# Reshaping an antibody against an Acidicapsa lipoprotein

The starting design is an antibody Fv, with paired heavy and light chains, set against a lipoprotein from Acidicapsa, possibly just one domain of it. Every structure and outcome here is computed rather than measured.

Target sequence: MSGCPEMTFEGLSAEKYASLLDAAQAQGLQLTGDAGSTSYQGMDFTWNYDQASGTLTIHCAEKPFFVPCNMIEQKIRALLG

Starting design: VH: EVQLVESGGGLVQPGGSLRLSCAASEFSLNNDILSWVRQAPGKGLEWVSVINNDGKKFYADSVKGRFTISRDNSKNTLYLQMNSLRAEDTGVYYCARDTLFTYAYWGQGTLVTVSS VL: DIQMTQSPSSLSASVGDRVTITCQASQDIRKTLNWYQQKPGKAPKLLIFDTSKLQTGVPSRFSASGSGTDFTFTISSLQPEDIATYYCHQFRSRSITFGQGTRLEIK

This is the structural model for those sequences.
């Protein structure tokens, strides 16, 4: 088991989600659209943003062994502002 | 500016002990992954140890059982306790900050010499 | 255990030359590879992360590419200040290793 439990973020307006995408792209992540998959620094992510509910789910399916899941979550929360 | 400053290096005999410190300024250590990386004279870089933000620790096989990484968040300082030192442990020891395995911040290094 | 082999171990080139350094991993590391520059007496400096992404402030003459086991680092037009030793660095899984380094000199 090399991944993390799925993370759920609620209350994300379309404007806030667009800001998240901009912040992620500034870090070198290639994110487009409301759902997809990408890899970054040894981590494999999938995500889905449901604009109607304002819900973003993110799943890190693979990561380097010594990267803790709570650090990944903290970094995502920092991008959300 | 973000700074990492190592200290505690010196000359020690084989079998001896030494504690290295890495003091951070302009950021809190408790939110990042911290590493020690060493470099023997005239040689390449060698990863030594890493501690993550939840306190889990990992070591290179060459130092496992002899070295202990730790941090004191109240002093914003990373430590490396080195026991049972050997001549091959001689080198410059750097602390490095890695927000996700990208060593973007390095200290200046502190020299450890293990010699009889 | 993942071994990183850099080639060449040293090279000399003239100002303005294109310089290419390679790293080969003993196992697939996908894109978990960084490149560092180290000048004598100084700490290493991150140049490229995640195989090909330039760190902020790094001149555009530096570039890199690769995936899996074969990685390439390039200086498109060598400058005098590029004299240094260059290291690749991988961190796939529990195996964290650097290449042995490539010493670059101006002839």
């Amino acid at each position: 088991m090399s991944g993390c439990p799925e993370m759920t973020f609620e209350g994300l307006s379309a404007e806030k989600y667009a800001s998240l995408l901009d912040a992620a792209q500034a870090q070198g992540l290639q994110l487009t659209g409301d759902a997809g998959s990408t890899s970054y620094q040894g981590m494999d992510f999938t995500w889905n943003y449901d604009q109607a509910s304002g819900t973003l789910t993110i799943h890190c399916a693979e990561k380097p062994f010594f990267v803790p899941c709570n650090m990944i979550e903290q970094k995502i929360r920092a991008l959300l502002g | 500016e973000v700074q990492l400053v190592e200290s505690g290096g010196g000359l020690v005999q084989p079998g001896g002990s030494l504690r290295l410190s890495c003091a951070a300024s302009e950021f809190s250590l408790n939110n990042d992954i911290l590493s020690w990386v060493r470099q023997a004279p005239g040689k390449g870089l060698e990863w030594v140890s890493v501690i993550n933000n939840d306190g889990k620790k990992f070591y290179a096989d060459s130092v496992k059982g002899r070295f202990t990484i730790s941090r004191d968040n109240s002093k914003n300082t990373l430590y490396l306790q080195m026991n049972s030192l050997r001549a091959e442990d001689t080198g410059v020891y750097y602390c490095a900050r890695d927000t996700l395995f990208t060593y973007a911040y390095w200290g200046q290094g502190t020299l450890v010499t293990v010699s009889s | 255990d993942i071994q990183m082999t850099q080639s060449p171990s040293s090279l000399s080139a003239s100002v303005g030359d294109r310089v290419t350094i390679t790293c080969q991993a003993s196992q697939d590391i996908r894109k978990t590879l960084n490149w560092y520059q180290q000048k004598p007496g100084k700490a290493p400096k991150l140049l490229i992360f995640d195989t090909s992404k330039l760190q902020t402030g790094v001149p555009s003459r530096f570039s890199a590419s690769g995936s899996g086991t074969d990685f390439t680092f390039t200086i498109s037009s060598l400058q005098p200040e590029d004299i240094a030793t260059y290291y690749c660095h991988q961190f796939r899984s529990r195996s964290i290793t650097f290449g042995q380094g490539t010493r670059l000199e101006i002839k």

Residues are numbered sequentially along each chain, not by an antibody scheme. Binder residues are labelled heavy or light; the rest are the target's.

Heavy Ile33, Val50, Asn52, Phe58 and Phe101 gather with light Ile96 around the target's greasy Phe65–Pro68 loop. Light Phe49, Asp50 and Phe91 meet Gln41 on another loop, while light Arg30 and Arg92 form salt bridges to an acidic patch made of Asp44 and Glu62. Each round edits the working design, the best so far, and is compared with it.

Round 1. Problem: What do heavy N52F in CDR-H2 and light F49N in the framework do together? Solution: They are predicted to weaken binding sharply. Heavy Asn52 originally rests on Pro68 and light Phe49 on Gln41, but the edited antibody cannot be placed reliably, so the cause is unclear. The starting design stays.

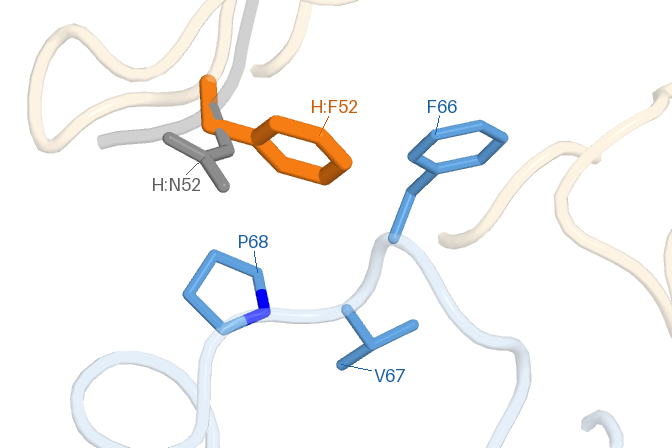
Heavy N52F beside Phe66, Val67 and Pro68, with the old side chain gray, the new one orange and target residues blue. Dashes in these pictures mark polar contacts in a single prediction; the text counts only contacts that most of the models share.

Round 2. Problem: Does removing a methyl group with light T32S in CDR-L1 matter? Solution: Expected affinity is essentially unchanged. Threonine grazes Gln41 and Gly42, and serine only Gly42. Nearby, light Arg92 gains a salt bridge to Asp44 while light Arg30 loses one to Glu62, perhaps an even trade. Threonine remains.

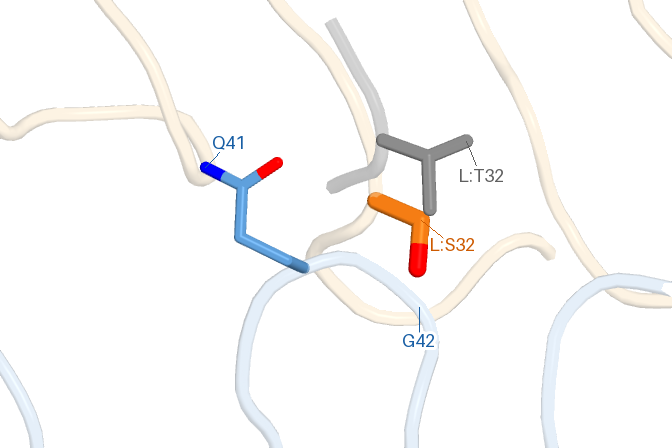
Light T32S beside Gln41 and Gly42.

Round 3. Problem: How do two smaller side chains fare, heavy I33V in CDR-H1 and light F91S in CDR-L3? Solution: The pair is inferior by the score and is dropped. Valine keeps Met71 but swaps Val67 for Phe66. Serine also meets Phe66, giving up the ring's packing on Gln41 and Pro64. Either loss of bulk could be responsible.

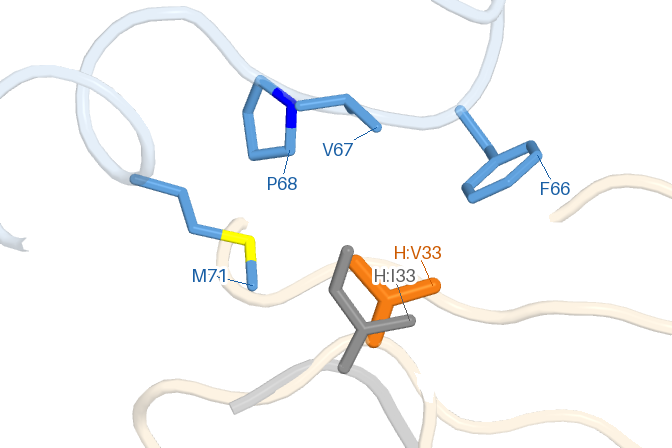
Heavy I33V near Phe66, Val67, Pro68 and Met71.

Round 4. Problem: What follows from heavy L100F in CDR-H3 with light D50K in CDR-L2? Solution: Affinity is expected to fall steeply. Before the edits, heavy Leu100 lies against Met43 and light Asp50 hydrogen-bonds to the Gln41 backbone. Afterwards no trustworthy complex emerges to explain the result, and neither edit is kept.

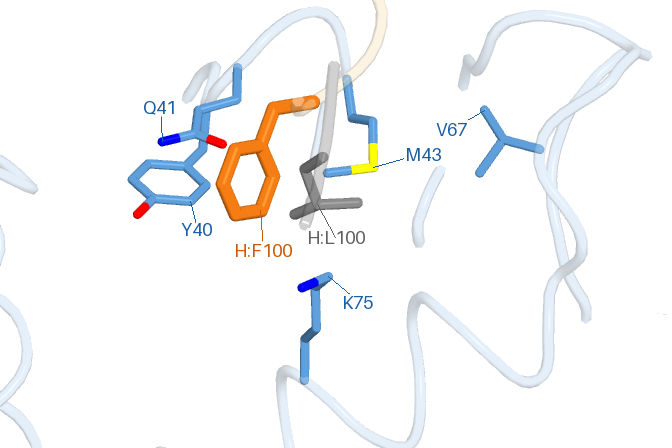
Heavy L100F amid Tyr40, Gln41, Met43, Val67 and Lys75.

Round 5. Problem: What about heavy D98Y in CDR-H3 with light S93G in CDR-L3? Solution: This is predicted to strengthen binding, and both edits enter the working design. Aspartate has no lasting target contact, whereas tyrosine lays its ring against Phe66. Serine only brushes Pro64 and Phe65, whereas glycine makes a backbone-to-backbone hydrogen bond with Phe65. Either or both may help.

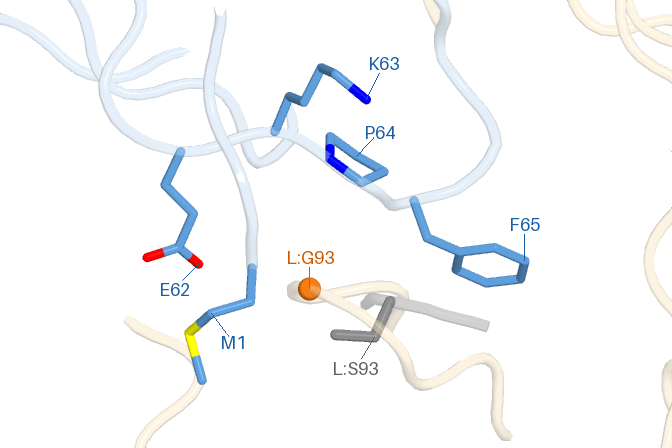
Light S93G near Met1, Glu62, Lys63, Pro64 and Phe65.

Round 6. Problem: What happens when that glycine gains a side chain through light G93E? Solution: The edit is expected to reduce affinity, so glycine stays. Glutamate skims Met1 and Phe65 without the backbone bond, and light Asp50 loses its bond to Gln41. Serine also lacks the Phe65 bond, suggesting that glycine's small size or flexibility lets the backbones meet.

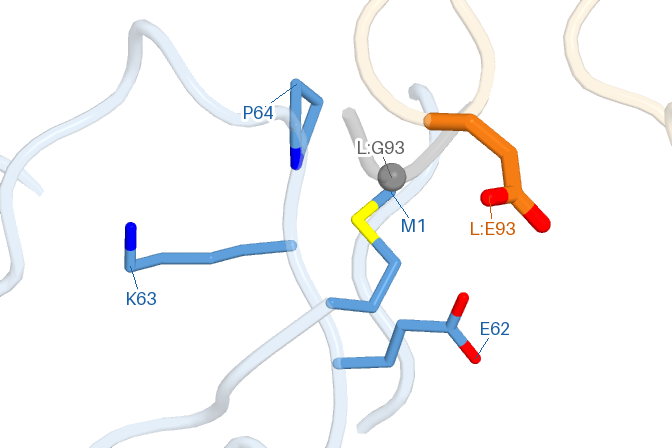
Light G93E near Met1, Glu62, Lys63 and Pro64.

Round 7. Problem: How do the larger residues of light N34R in CDR-L1 and light I96W in CDR-L3 fit? Solution: Predicted binding weakens, and both are discarded. Arginine turns a glancing contact with Gln41 into a hydrogen bond, and tryptophan covers Phe65 and Phe66 as isoleucine does. However, light Thr32 leaves Gly42 and light Asp50 loses its Gln41 bond, so the bulk may displace neighbours.

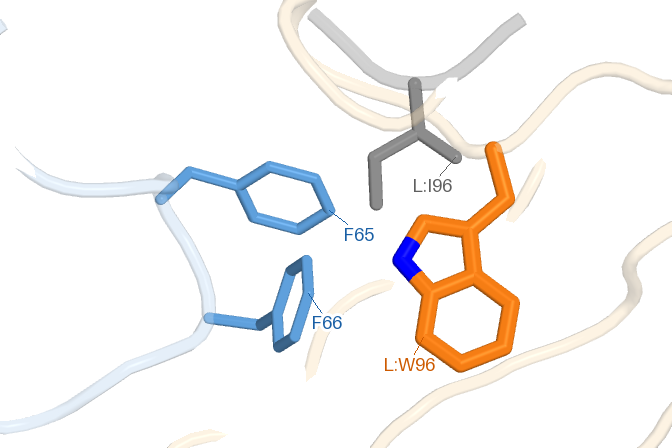
Light I96W beside Phe65 and Phe66.

Round 8. Problem: What comes of removing two positive charges with light K53N in CDR-L2 and light R92Y in CDR-L3? Solution: The result is superior by the score, and both edits carry forward. Asparagine loosens lysine's contact with Gly28. Tyrosine gives up arginine's Glu62 salt bridge but packs against Gly42 and hydrogen-bonds to Asp44, while light Thr32 gains a bond to the Gly42 backbone. This closer fit may outweigh the lost charge pairing, though neither edit is tested alone.

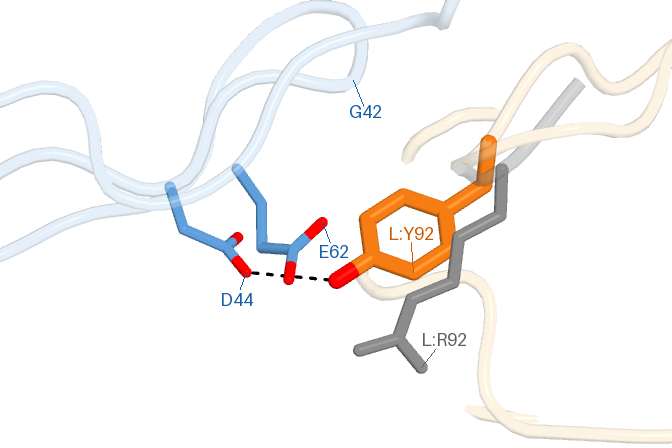
Light R92Y beside Gly42, Asp44 and Glu62.

Round 9. Problem: Where do heavy F58W in CDR-H2 and light F91L lead? Solution: They are expected to reduce affinity greatly and are left behind. Tryptophan retains the contacts with Phe65 and Phe66. Leucine hardly reaches Gln41 and Pro64 and misses Phe66, all of which light Phe91 packs against. Light Tyr92 also loses Gly42 and Asp44. The contacts suggest trouble in CDR-L3, without clearing the tryptophan.

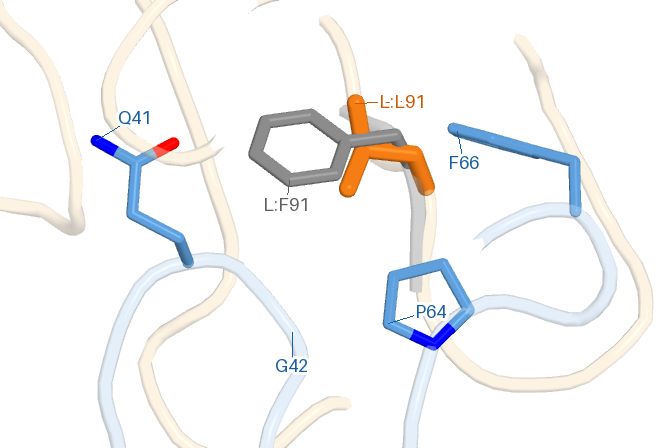
Light F91L among Gln41, Gly42, Pro64 and Phe66.

Round 10. Problem: How does a negative charge fare in CDR-H3, through heavy L100D? Solution: It is expected to enhance affinity and joins the working design. Leucine at this stage leans on Lys75 in a target helix and makes a backbone hydrogen bond to Gln41. Aspartate forms a salt bridge with that lysine, a likely source of the gain, while heavy Phe101 takes over the Gln41 bond and heavy Tyr98 reaches Met71.

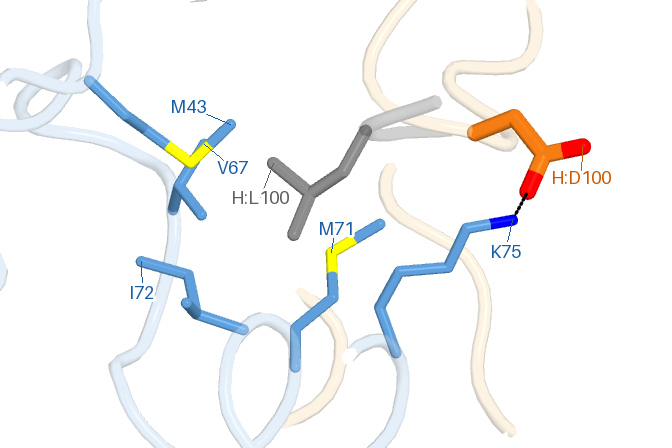
Heavy L100D near Met43, Val67, Met71, Ile72 and Lys75.

Round 11. Problem: And an aspartate in CDR-L3, through light F91D? Solution: Binding is predicted to weaken markedly, so phenylalanine stays. Aspartate keeps Phe66 but loses Gln41 and Pro64, and light Lys31, Thr32 and Asn34 lose contacts with Ser39 or Gln41. Serine and leucine, in paired edits, also fail to hold Gln41 and Pro64, which suggests the broad ring is needed to span the two target loops.

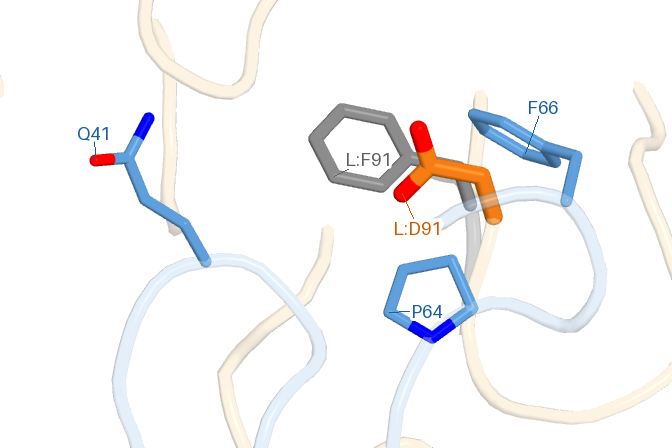
Light F91D among Gln41, Pro64 and Phe66.

Round 12. Problem: What if light F91D is combined with heavy F58Y? Solution: This pair is far inferior by the score and is set aside. Tyrosine preserves the packing on Phe65 and Phe66, while aspartate again holds only Phe66. The previous round suggests that light F91D is enough to explain the drop.

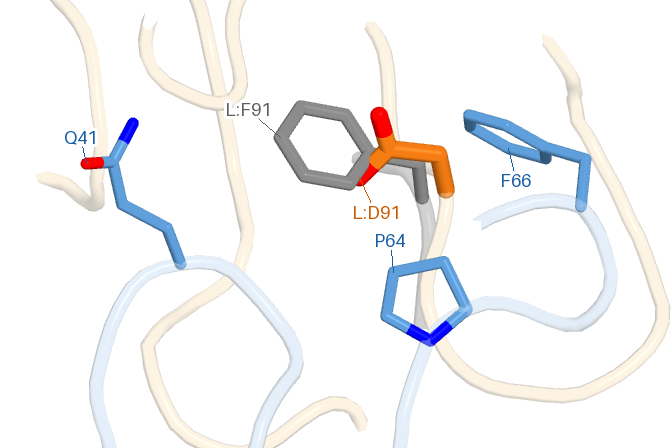
Light F91D, here paired with heavy F58Y, near Gln41, Pro64 and Phe66.

Round 13. Problem: What is the effect of heavy V50W in CDR-H2 with light K31S in CDR-L1? Solution: A large loss of affinity is predicted, and the working design stands. Tryptophan touches Phe65 and Phe66 as valine does, but heavy Trp47 loses Phe65 and heavy Phe58 loses Phe66, hinting at crowding. Serine forfeits lysine's hydrogen bond to the Ser39 backbone, which could matter too.

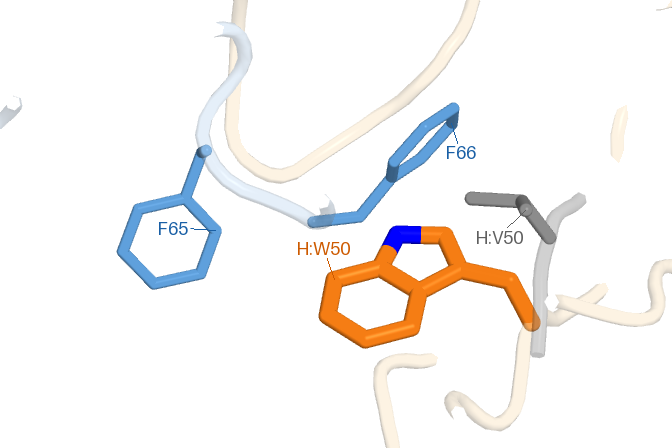
Heavy V50W beside Phe65 and Phe66.

Round 14. Problem: How do heavy N53T and heavy F58Y behave together in CDR-H2? Solution: They are about level by the score and are not adopted. Threonine, like asparagine, only skirts Pro68 and Asn70. Tyrosine meets the same Phe65 and Phe66 as phenylalanine, so its hydroxyl seems tolerated.

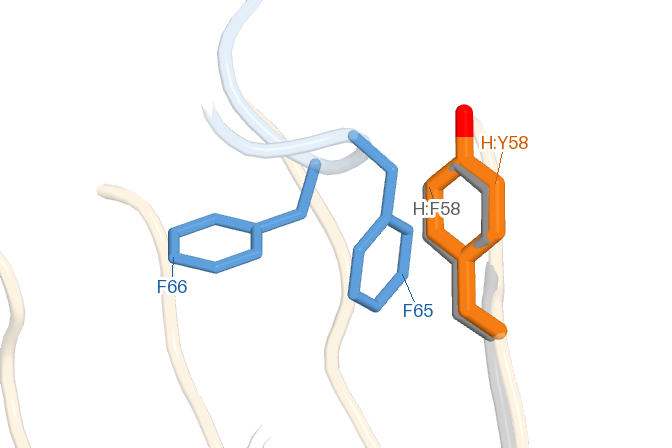
Heavy F58Y beside Phe65 and Phe66.

Round 15. Problem: What does removing a hydroxyl with heavy Y103F in CDR-H3 do? Solution: Predicted binding holds steady, and tyrosine is retained. Both rings pack against Phe66, so the hydroxyl probably contributes little.

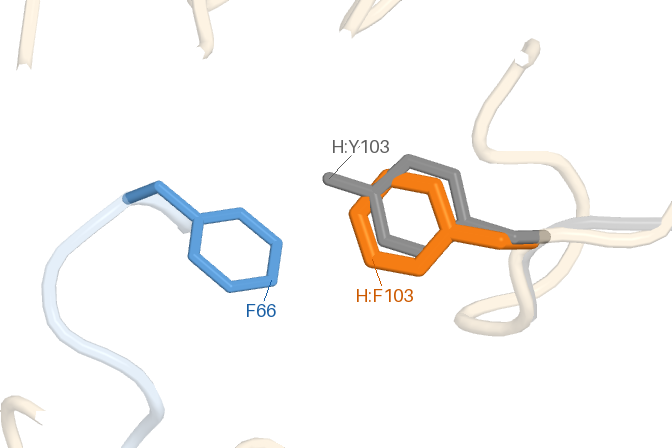
Heavy Y103F beside Phe66.

Round 16. Problem: How does a smaller, more polar residue do, with light I96T? Solution: It is predicted to weaken binding, so isoleucine stays. Threonine keeps Phe65 but loses Phe66, and light Asn34 drops its hydrogen bond to Gln41. Touching both rings seems to take a longer nonpolar side chain.

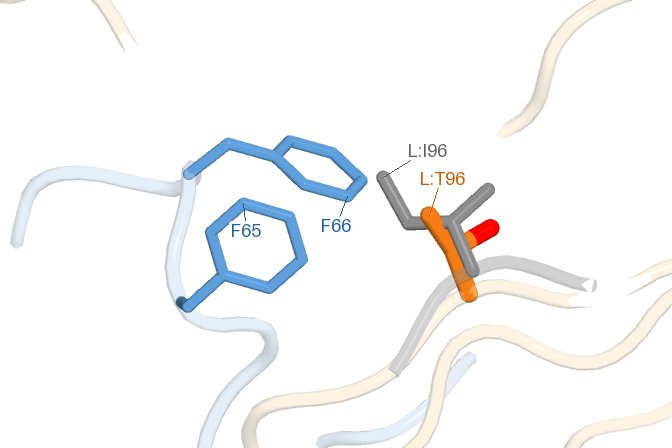
Light I96T beside Phe65 and Phe66.

The best design overall comes from round 10 and carries heavy D98Y and L100D with light K53N, R92Y and S93G. It is far superior to the start by the score, and its interface is modelled with confidence.

Final design: VH: EVQLVESGGGLVQPGGSLRLSCAASEFSLNNDILSWVRQAPGKGLEWVSVINNDGKKFYADSVKGRFTISRDNSKNTLYLQMNSLRAEDTGVYYCARYTDFTYAYWGQGTLVTVSS VL: DIQMTQSPSSLSASVGDRVTITCQASQDIRKTLNWYQQKPGKAPKLLIFDTSNLQTGVPSRFSASGSGTDFTFTISSLQPEDIATYYCHQFYGRSITFGQGTRLEIK

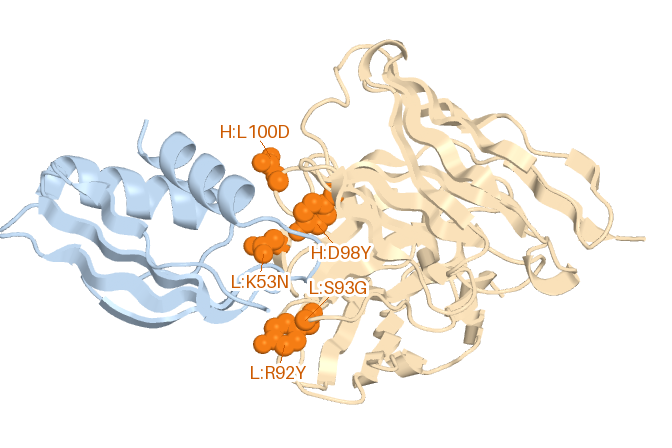
The whole final complex, with the target pale blue, the binder pale orange and side chains that differ from the start as orange spheres.

What does this target want? The predictions favor a snug nonpolar cradle for Phe65 and Phe66, with rings at heavy 58, 98 and 103 and modest aliphatic side chains at heavy 33, heavy 50 and light 96. Phenylalanine at light 91 spans Gln41, Pro64 and Phe66, while heavy Phe101 reaches from Gln41 and Met43 to the helix. Glycine at light 93 appears to allow the backbone bond to Phe65.

Around this core, they favor well-placed polar partners: aspartate at heavy 100 for Lys75, light Arg30 and Tyr92 for Asp44, and light Lys31, Thr32, Asn34 and Asp50 for hydrogen bonds along Ser39–Gly42. They argue against losing the ring at light 91, putting threonine at light 96 or giving light 93 a glutamate. Tryptophan at heavy 50, heavy 58 or light 96 also looks unpromising, though each is tried only alongside another edit.